# An antibody Fv against a MarR family transcriptional regulator from *Prosthecochloris*

Target, MTRYTIEKHVIYRFEEALDTGVVFHAHRKKAMMISVFTCMVLSLLDDTPLSPGEISYRTGIESSEVENIIEILVREHYVQACCRSDNHEN

Starting antibody, heavy then light chain, each numbered sequentially: VH: QVQLVQSGAEVRKPGASVTVSCKTSGYNFTDSVAVWVRQAPGQGLEWMGVINPGSGKTYFAQKFKGRVTLTRDTSTSTVFMELSSLRSDDTAIYYCARVNIGGEVVVIPEREVFWGQGTLVTVSS VL: DIVMTQSPLSLPVTPGEAASISCRSSQSLDESDGFAFLDWYLQKPGQSPQLLIYLVFIRHTGVPHRFSGSGSGTEFTLKISRVEAEDVGVYYCMQRDGTLTFGQGTKVEIK

Backbone model:
């Protein structure tokens, strides 16, 4: 299983009054609005690299939904695959 | 289509309360927050508060804390703003607005803000 | 609450000229990373407000490219490179860092 982490120079913030979030890439000068649930996924990846399956287990979010959001975040250069070994913890 | 239809104009005396309703359609009621903004005659926009209809969570501008109450009725997809202890300087057009926030693990492709038509509240003795 | 101060409050323009509206916050809106929760709205005569720009520089879909936003810290700017008759109305900046606060508005009108 591939683990993921937040890319360098990427930050995310929760927007308290409007109950949404933003992910921002400081070097690319690009931002994307995200749900509070996506903020939660990013907060887990900020703590330690995780696979979509590990995120699904910790959050109870359906694994396919986690895989989908990770794919988008990777495509948009907010999240990247980590160098950690696959499958050694299963 | 996204629609926000507000209740009709109101006239009140100082010291009274008023409730403005905002009936929503065309979107998932709980995938948004409702923002309340007012505009006194000839004046600018003033934020009053916000409610998340899913959670019931509210935030208020400091000026209005203690006087404004925001509620919702999920069965009718309606949000309500009550302003108490009215003064003549509360005369304004009151707007509700919908801001998308998503309801699941999603990217929000674009910030969307849709406004109701406004409700004139006149406070006079 | 954060106070937003716009200048000028009235901006008469000749069609085809550039316009610039500034917005100053009472405290820094920058995160340490260089973005801010700062939006621009236009209220055309007799209409509800409409979102023009969010997060300082992102144009909402359908907003003409003659509109641009910039700024950081306490200073933010909306520019209209070539004003058209349809651009008349009142422009508001709005911060949404914690709470929401509008500026006083800048009335743009054809002279």
């Amino acid at each position: 299983m591939t683990r993921y982490t937040i890319e360098k120079h990427v930050i995310y913030r929760f927007e308290e009054a409007l109950d949404t979030g933003v992910v921002f890439h400081a070097h690319r000068k690009k931002a994307m609005m995200i749900s509070v649930f996506t903020c939660m996924v990013l907060s887990l990846l900020d703590d330690t690299p995780l696979s979509p399956g590990e995120i699904s287990y910790r959050t109870g979010i359906e694994s396919s939904e986690v895989e989908n959001i990770i794919e988008i975040l990777v495509r948009e250069h907010y999240v990247q695959a980590c160098c950690r070994s696959d499958n050694h913890e299963n | 289509q996204v629609q926000l239809v507000q209740s009709g104009a109101e006239v009140r005396k100082p010291g009274a309360s008023v409730t403005v309703s905002c009936k929503t359609s065309g979107y998932n009621f709980t995938d948004s927050v409702a923002v309340w903004v007012r505009q006194a005659p000839g004046q600018g926009l003033e934020w009053m508060g916000v409610i998340n209809p899913g959670s019931g969570k509210t935030y208020f501008a400091q000026k209005f804390k203690g006087r404004v109450t925001l509620t919702r009725d999920t069965s009718t997809s309606t949000v309500f703003m009550e302003l108490s202890s009215l003064r003549s300087d509360d005369t304004a057009i009151y707007y509700c607005a919908r801001v998308n926030i998503g309801g699941e693990v999603v990217v929000i492709p674009e910030r969307e803000v849709f406004w109701g038509q406004g409700t004139l509240v006149t406070v006079s003795s | 609450d954060i106070v937003m101060t716009q200048s000028p409050l009235s901006l008469p323009v000749t069609p085809g000229e550039a316009a610039s509206i500034s917005c100053r916050s009472s405290q820094s809106l920058d995160e340490s990373d260089g973005f801010a929760f700062l939006d621009w709205y236009l209220q055309k005569p007799g209409q509800s407000p409409q979102l023009l720009i969010y997060l300082v520089f992102i144009r909402h879909t359908g907003v003409p490219h003659r509109f641009s936003g910039s700024g950081s810290g306490t200073e933010f700017t909306l520019k209209i490179s070539r004003v058209e008759a349809e651009d008349v109305g009142v422009y508001y900046c709005m911060q949404r860092d914690g709470t929401l606060t509008f500026g006083q508005g800048t009335k743009v009108e054809i002279k």

All structures here are computed, and each binding change reflects how a structure prediction model scored that variant's interface; nothing was measured.

## The heavy-chain loops CDR-H2 and CDR-H3

The first variant carried K to R at heavy position 57 (CDR-H2), R to L at heavy position 111 (CDR-H3) and D to L at light position 97 (CDR-L3). With these replacements, the binder's engagement with the target was predicted to be impaired, so the starting design remained the template. Heavy R57 kept K57's salt bridge with target D19, and light position 97 made no steady contact either way. Heavy R111 had paired with target E15, hydrogen-bonded to T20 and rested against M33; L111 kept only M33. Leucine has no charge to offer E15, which probably contributed.

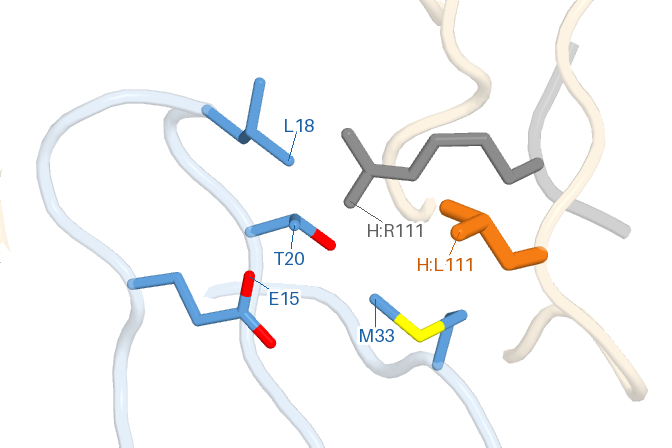
Heavy R111L beside target E15, L18, T20 and M33, with the old side chain gray, the new one orange and the target's residues blue. These views use one predicted model apiece and draw its polar contacts as dashes; only those that persist from model to model count as bonds in the text.

The next variant combined G to P at heavy position 102, V to P at heavy position 107 (both CDR-H3) and E to K at light position 31 (CDR-L1). On this prediction, binding was no different, and the template stood. Heavy G102 had made no steady contact, whereas P102 met target T20, M33 and I34. P107 kept V107's contact with M32 and added I72. Light K31 lay along target R13 despite their like charges. Heavy V105 lost F37 and T38, so the new nonpolar contacts may simply have offset losses nearby.

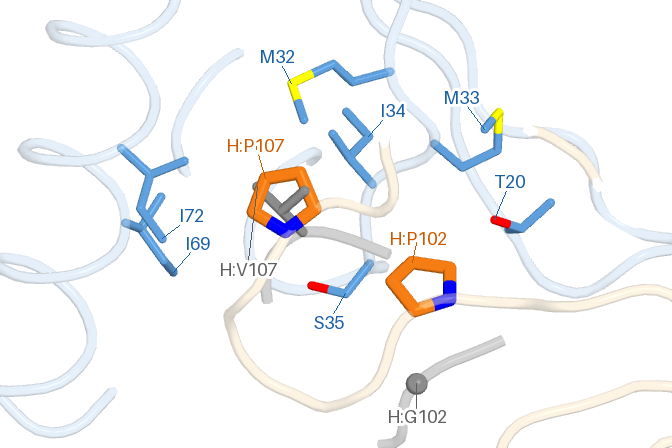
Heavy V107P and G102P near target T20, M32, M33, I34 and I72.

## Light-chain CDR-L1 and the tip of CDR-H3

Another variant brought G to Q at light position 34, F to N at light position 37 (both CDR-L1) and R to Y at light position 96 (CDR-L3). Its predicted affinity trailed the template's by a wide margin, and it was set aside. Light Q34 gained contacts with target I11, F24 and A26. F37 had covered R13, E15 and V22, but N37 reached only E15. Y96 touched E15 and L18 without R96's salt bridge to E15. Asparagine's small, polar side chain is a likely poor substitute for an aromatic ring, though the three effects cannot be separated.

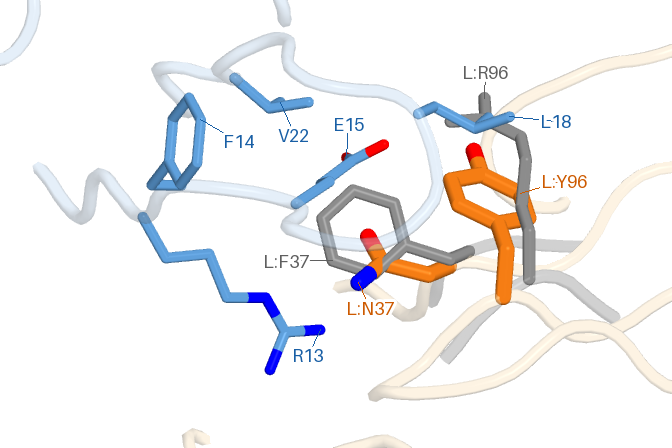
Light F37N and R96Y near target R13, E15, L18 and V22.

Next came E to L at heavy position 104, V to D at heavy position 106 (both CDR-H3) and L to A at light position 55 (CDR-L2). Computationally, this binder bound far less favorably than the template, which was retained. Heavy L104 kept the backbone hydrogen bond to target S35 and gained F37. V106 had used its backbone to bond with S35 and T38; D106 kept only S35. Light L55 had met V22, but A55 met nothing steadily. Alanine's smaller size plausibly explains that last loss, not necessarily the whole decline.

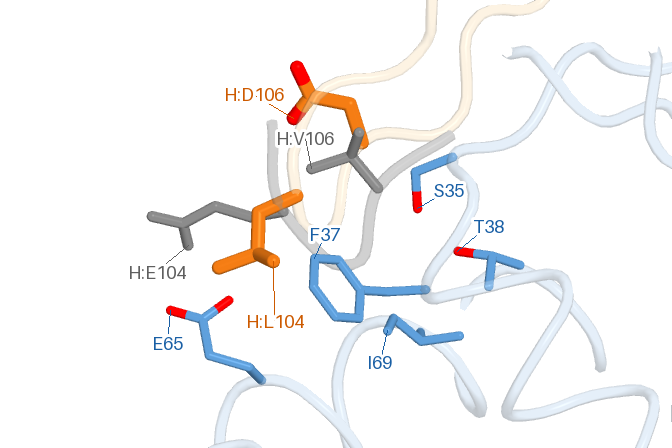
Heavy V106D and E104L near target S35, F37, T38, E65 and I69.

The following variant held R to N at heavy position 111, F to M at light position 35 (CDR-L1) and F to V at light position 57 (CDR-L2). With this set, engagement was predicted to be severely impaired, and the template was unchanged. Heavy N111 only grazed target M33, losing R111's links to E15 and T20. Light M35 kept I11 and F24, gave up its packing against R13 and V22, and gained a backbone hydrogen bond to R13. V57 lost F24, which neighboring light I58 then met. Uncharged asparagine could not replace the pairing with E15, a probable part of the decline.

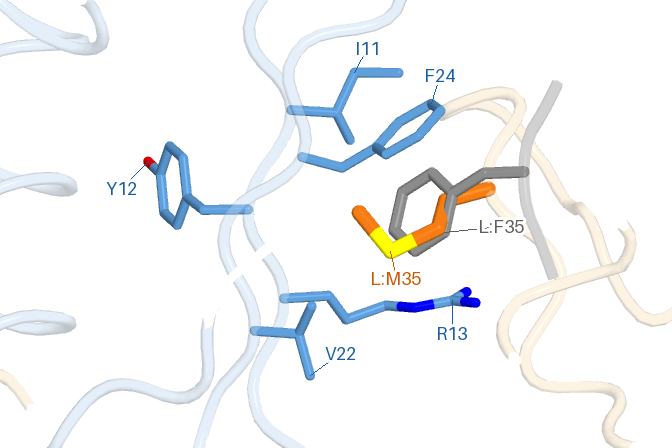
Light F35M near target I11, Y12, R13, V22 and F24, with the old binder laid onto the new pose.

## The acidic patch and the light-chain aromatic

In this variant, K became T at heavy position 57, I became L at heavy position 101 and G became Y at heavy position 103, the latter two in CDR-H3. On this prediction, binding was much weaker, and the template stayed. Heavy T57 made no steady contact where K57 had paired with target D19. L101 still met D19 and T20, as I101 had. G103's slight touch on F37 disappeared with Y103. Threonine carries no charge to pair with D19, a likely contributor.

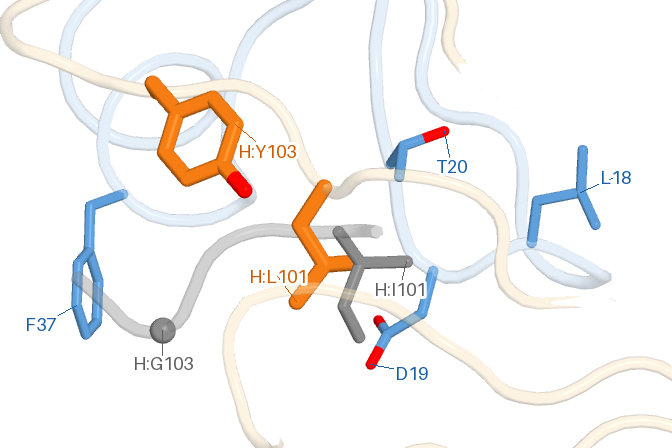
Heavy I101L and G103Y near target L18, D19, T20 and F37.

A further variant joined V to F at heavy position 35 (CDR-H1), R to K at heavy position 111 and F to K at light position 37. Its predicted affinity fell far short of the template's, which was kept. The model could not place this binder reliably, so its new contacts cannot be read. In the template, heavy V35 lightly touched target L18, heavy R111 paired with E15, and light F37 covered R13, E15 and V22. One plausible problem is that K37 would put a positive charge where an aromatic ring had lain against positively charged R13.

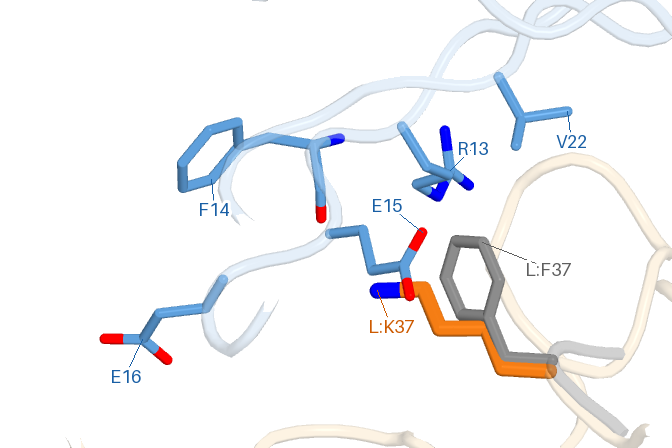
Light F37K near target R13, E15, E16 and V22, with the variant laid onto the earlier pose.

Then came Y to T at heavy position 59 (CDR-H2), L to E at light position 55 and T to S at light position 99 (CDR-L3). Computationally, this binder bound comparably to the template, which was not replaced. Heavy T59 lost Y59's hydrogen bond to target E16 and its packing there. Light E55 lost V22 and sat near like-charged E15. S99 grazed A17 just as T99 had. Elsewhere, heavy G102's backbone bonded to T20 and light I58 met K30, but the contacts do not fully explain the tie.

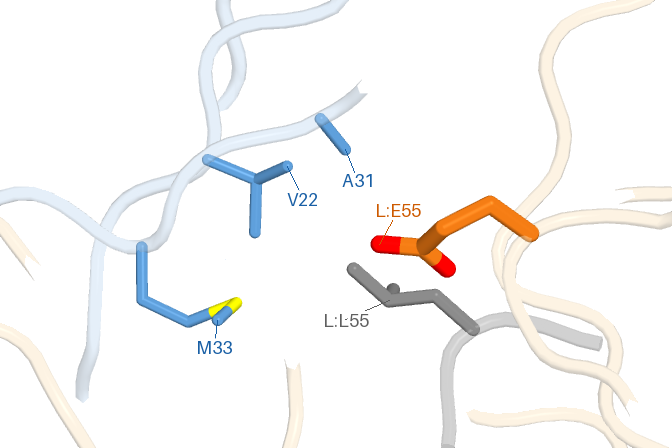
Light L55E near target V22, A31 and M33.

## CDR-H3 against the helices, and the light-chain pocket

The next set was V to I at heavy position 50 (CDR-H2), V to I at heavy position 106 and F to W at light position 37. With it, engagement was predicted to be impaired, and the template held. Heavy I50 touched target A17 and L18 as lightly as V50 had. I106 kept backbone hydrogen bonds to S35 and T38 and added I69, while light W37 preserved F37's contacts with R13, E15 and V22. The replaced residues therefore do not explain the decline. Heavy N52 and K57 both lost D19, however, which may have mattered.

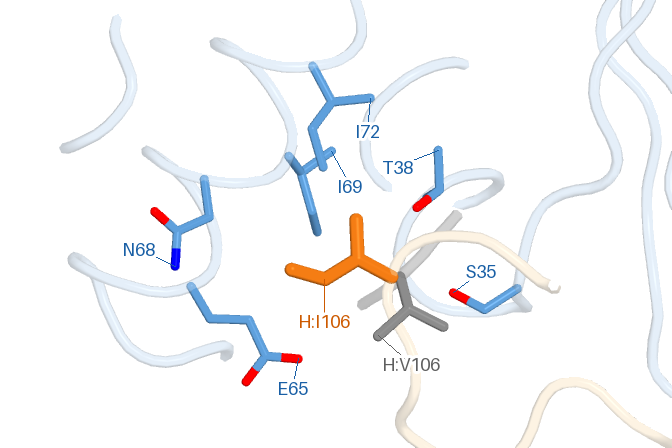
Heavy V106I near target S35, T38, E65, N68, I69 and I72.

Another variant carried E to D at heavy position 104, L to M at light position 55 and L to V at light position 100 (CDR-L3). On this prediction, binding was weaker, and the template remained. Heavy D104 lost E104's backbone hydrogen bond to target S35 and only skimmed E65. Light M55 kept V22 and added F24. V100 lost L100's contact with L18, touching A17 slightly instead. Valine's shorter side chain may account for that loss, but no single replacement can be blamed.

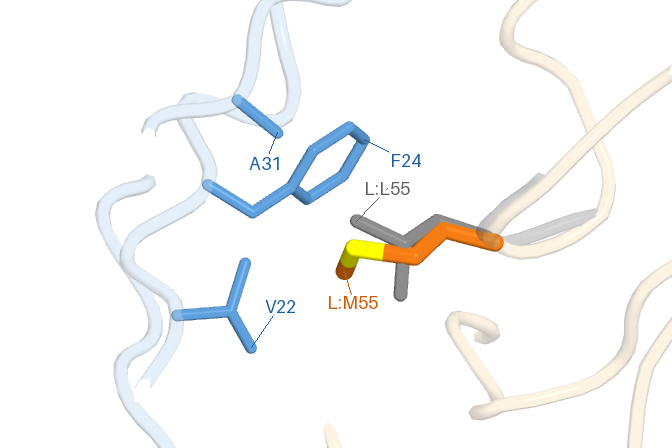
Light L55M near target V22, F24 and A31, with the old binder laid onto the new pose.

The variant after that had R to G at heavy position 111, F to I at light position 35 and Y to F at light position 54, in the framework. Its predicted affinity trailed the template's by a large margin, so nothing was carried forward. Heavy G111 retained only a faint touch on target M33. Light I35 kept I11 and F24 but lost R13 and V22, and F54 exchanged M33 for slight contact with A31. The whole pose also shifted, blurring any single cause. Glycine's lack of a side chain to pair with E15 probably contributed.

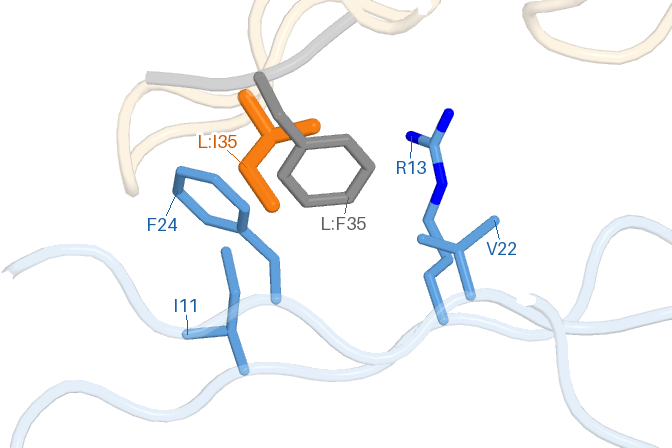
Light F35I near target I11, R13, V22 and F24.

## CDR-L1 and the hydrophobic stretch of CDR-H3

This variant combined V to P at heavy position 107, F to L at light position 35 and D to L at light position 97. Computationally, it bound more favorably than the template and replaced it. Heavy P107 met target M32, as V107 had. Light L35 kept V22 and F24, lost its packing against I11 and R13, and gained a backbone hydrogen bond to R13. Light position 97 again made no steady contact. Heavy E104 added a side-chain hydrogen bond to S35 and contact with F37, which may have helped, but the source of the gain was not isolated.

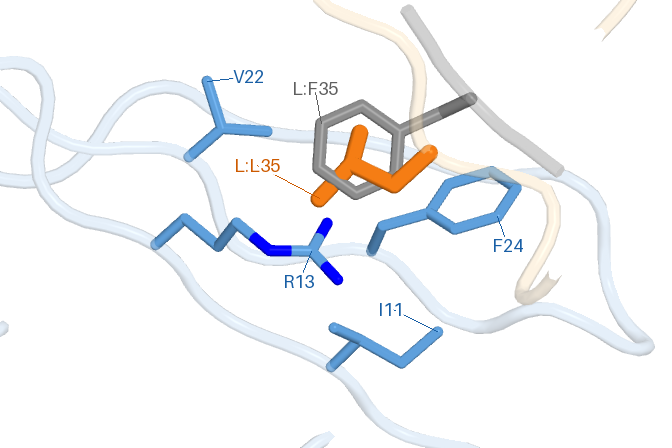
Light F35L near target I11, R13, V22 and F24.

On this new template, Y became H at heavy position 59, E became T at heavy position 104 and D became L at light position 33 (CDR-L1). With these replacements, engagement was predicted to be preserved, and the template was kept. Heavy H59's side chain bonded to the backbone of target E16, but Y59's packing on E16 and A17 was lost. T104 gave up most of E104's contacts around S35 and F37. Light L33 lost D33's salt bridge with R13, kept I11 and added H9. Leucine's nonpolar contacts may have partly compensated.

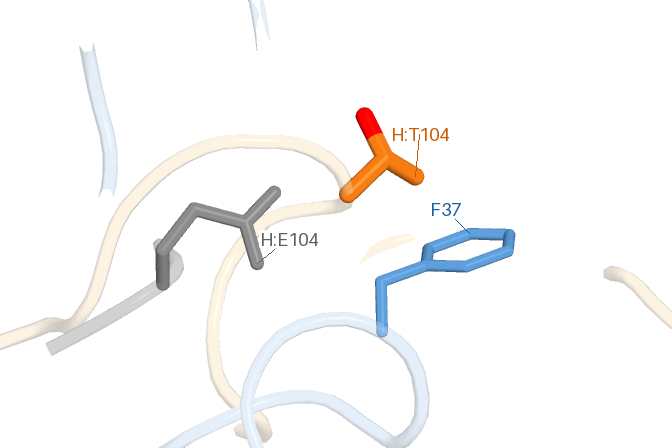
Heavy E104T near target F37, with the old binder laid onto the new pose.

The next variant introduced S to R at heavy position 55 (CDR-H2), F to M at light position 57 and R to D at light position 96. On this prediction, binding was weaker, and the template did not change. Heavy R55 formed a salt bridge with target D19, which S55 had only brushed. Light M57 held F57's contact with F24. D96 lost R96's salt bridge with E15 and met L18 instead. Aspartate shares E15's negative charge, so this exchange likely counted against the variant.

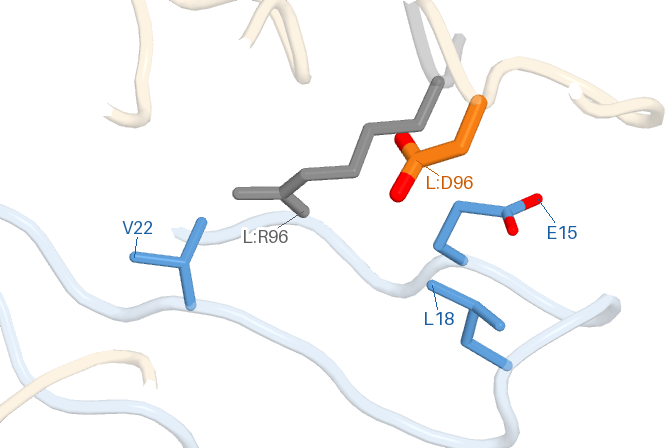
Light R96D near target E15, L18 and V22.

Another variant took P to V at heavy position 107, R to P at heavy position 111 and L to I at light position 35. Its predicted affinity was far below the template's, which stayed in place. Heavy V107 kept target M32 and added I34 and I72, while P111 still met M33, as R111 had in this template. Light I35 gained I11 but lost V22 and the backbone hydrogen bond to R13. Those light-chain losses may have contributed, though the contacts do not account for so large a drop.

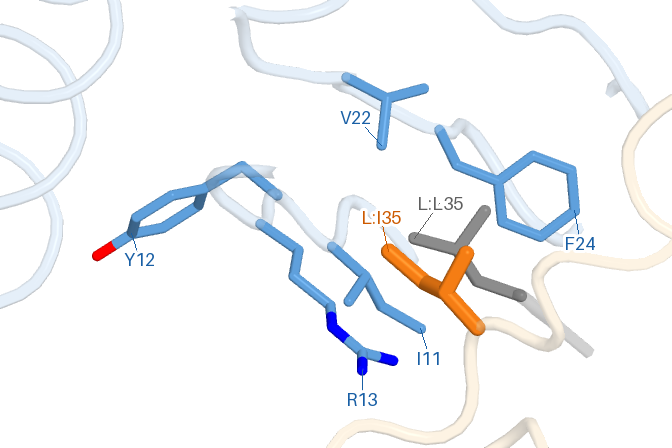
Light L35I near target I11, Y12, R13, V22 and F24.

The variant that followed had I to V at heavy position 108, P to I at heavy position 109 (both CDR-H3) and E to K at light position 31. Computationally, it bound more favorably than the template and took its place. Heavy V108 kept target M33, gaining a backbone-to-backbone hydrogen bond there, but lost A31 and M32. P109 had made no steady contact; I109 met M32 and E76. Light K31 still lay against R13, without E31's salt bridge. I109's added nonpolar contact with M32 may have helped, though the replacements were not tested apart.

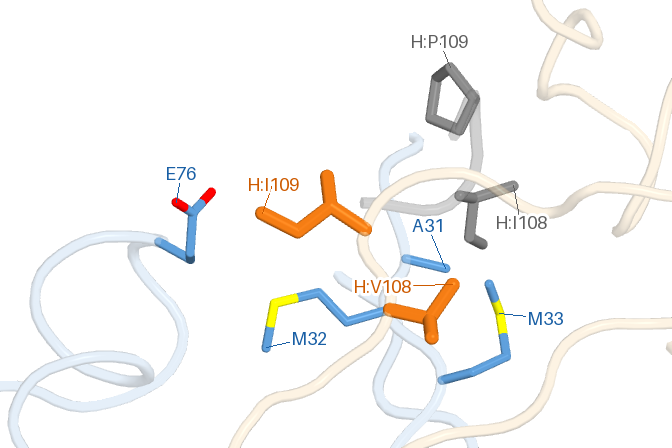
Heavy I108V and P109I near target A31, M32, M33 and E76, with the old binder laid onto the new pose.

## What this target wants from a binder

That variant was the best overall by prediction. Relative to the start, it carries heavy V107P, I108V and P109I, and light E31K, F35L and D97L.

Final antibody, heavy then light chain: VH: QVQLVQSGAEVRKPGASVTVSCKTSGYNFTDSVAVWVRQAPGQGLEWMGVINPGSGKTYFAQKFKGRVTLTRDTSTSTVFMELSSLRSDDTAIYYCARVNIGGEVVPVIEREVFWGQGTLVTVSS VL: DIVMTQSPLSLPVTPGEAASISCRSSQSLDKSDGLAFLDWYLQKPGQSPQLLIYLVFIRHTGVPHRFSGSGSGTEFTLKISRVEAEDVGVYYCMQRLGTLTFGQGTKVEIK

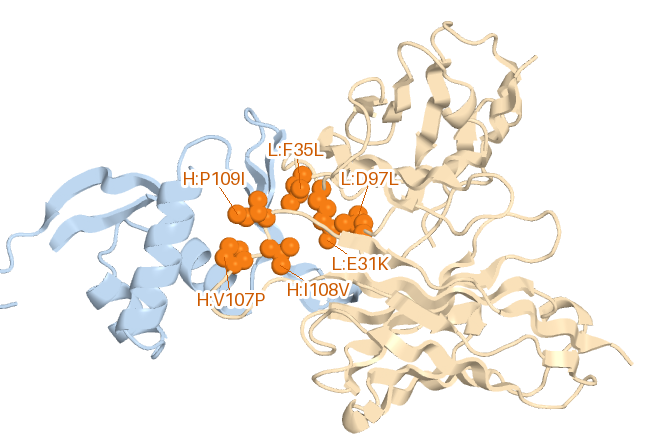
The whole final complex, with the target pale blue, the binder pale orange and the side chains that differ from the start shown as orange spheres.

The predictions favor positive charge facing the target's acidic residues: K at heavy 57 for D19 and R at light 96 for E15. R at heavy 111 is also favored, since L, N, K, G and P all appeared in weaker variants, although in the final design it meets M33 rather than E15. Against I11, V22 and F24, L at light 35 looks best; I and M came with large losses. An aromatic suits light 37, where N and K accompanied large declines and even W gave no gain.

In CDR-H3, the favored pattern is a nonpolar run, P107, V108 and I109, against M32, M33 and I72, with E104's backbone bonded to S35. Heavy 59 and light 33 seem more tolerant. The predictions advise against losing the positive charge at heavy 57 or light 96, and against a charged residue at heavy 106 or light 37. Because replacements always came in threes, each of these preferences remains provisional.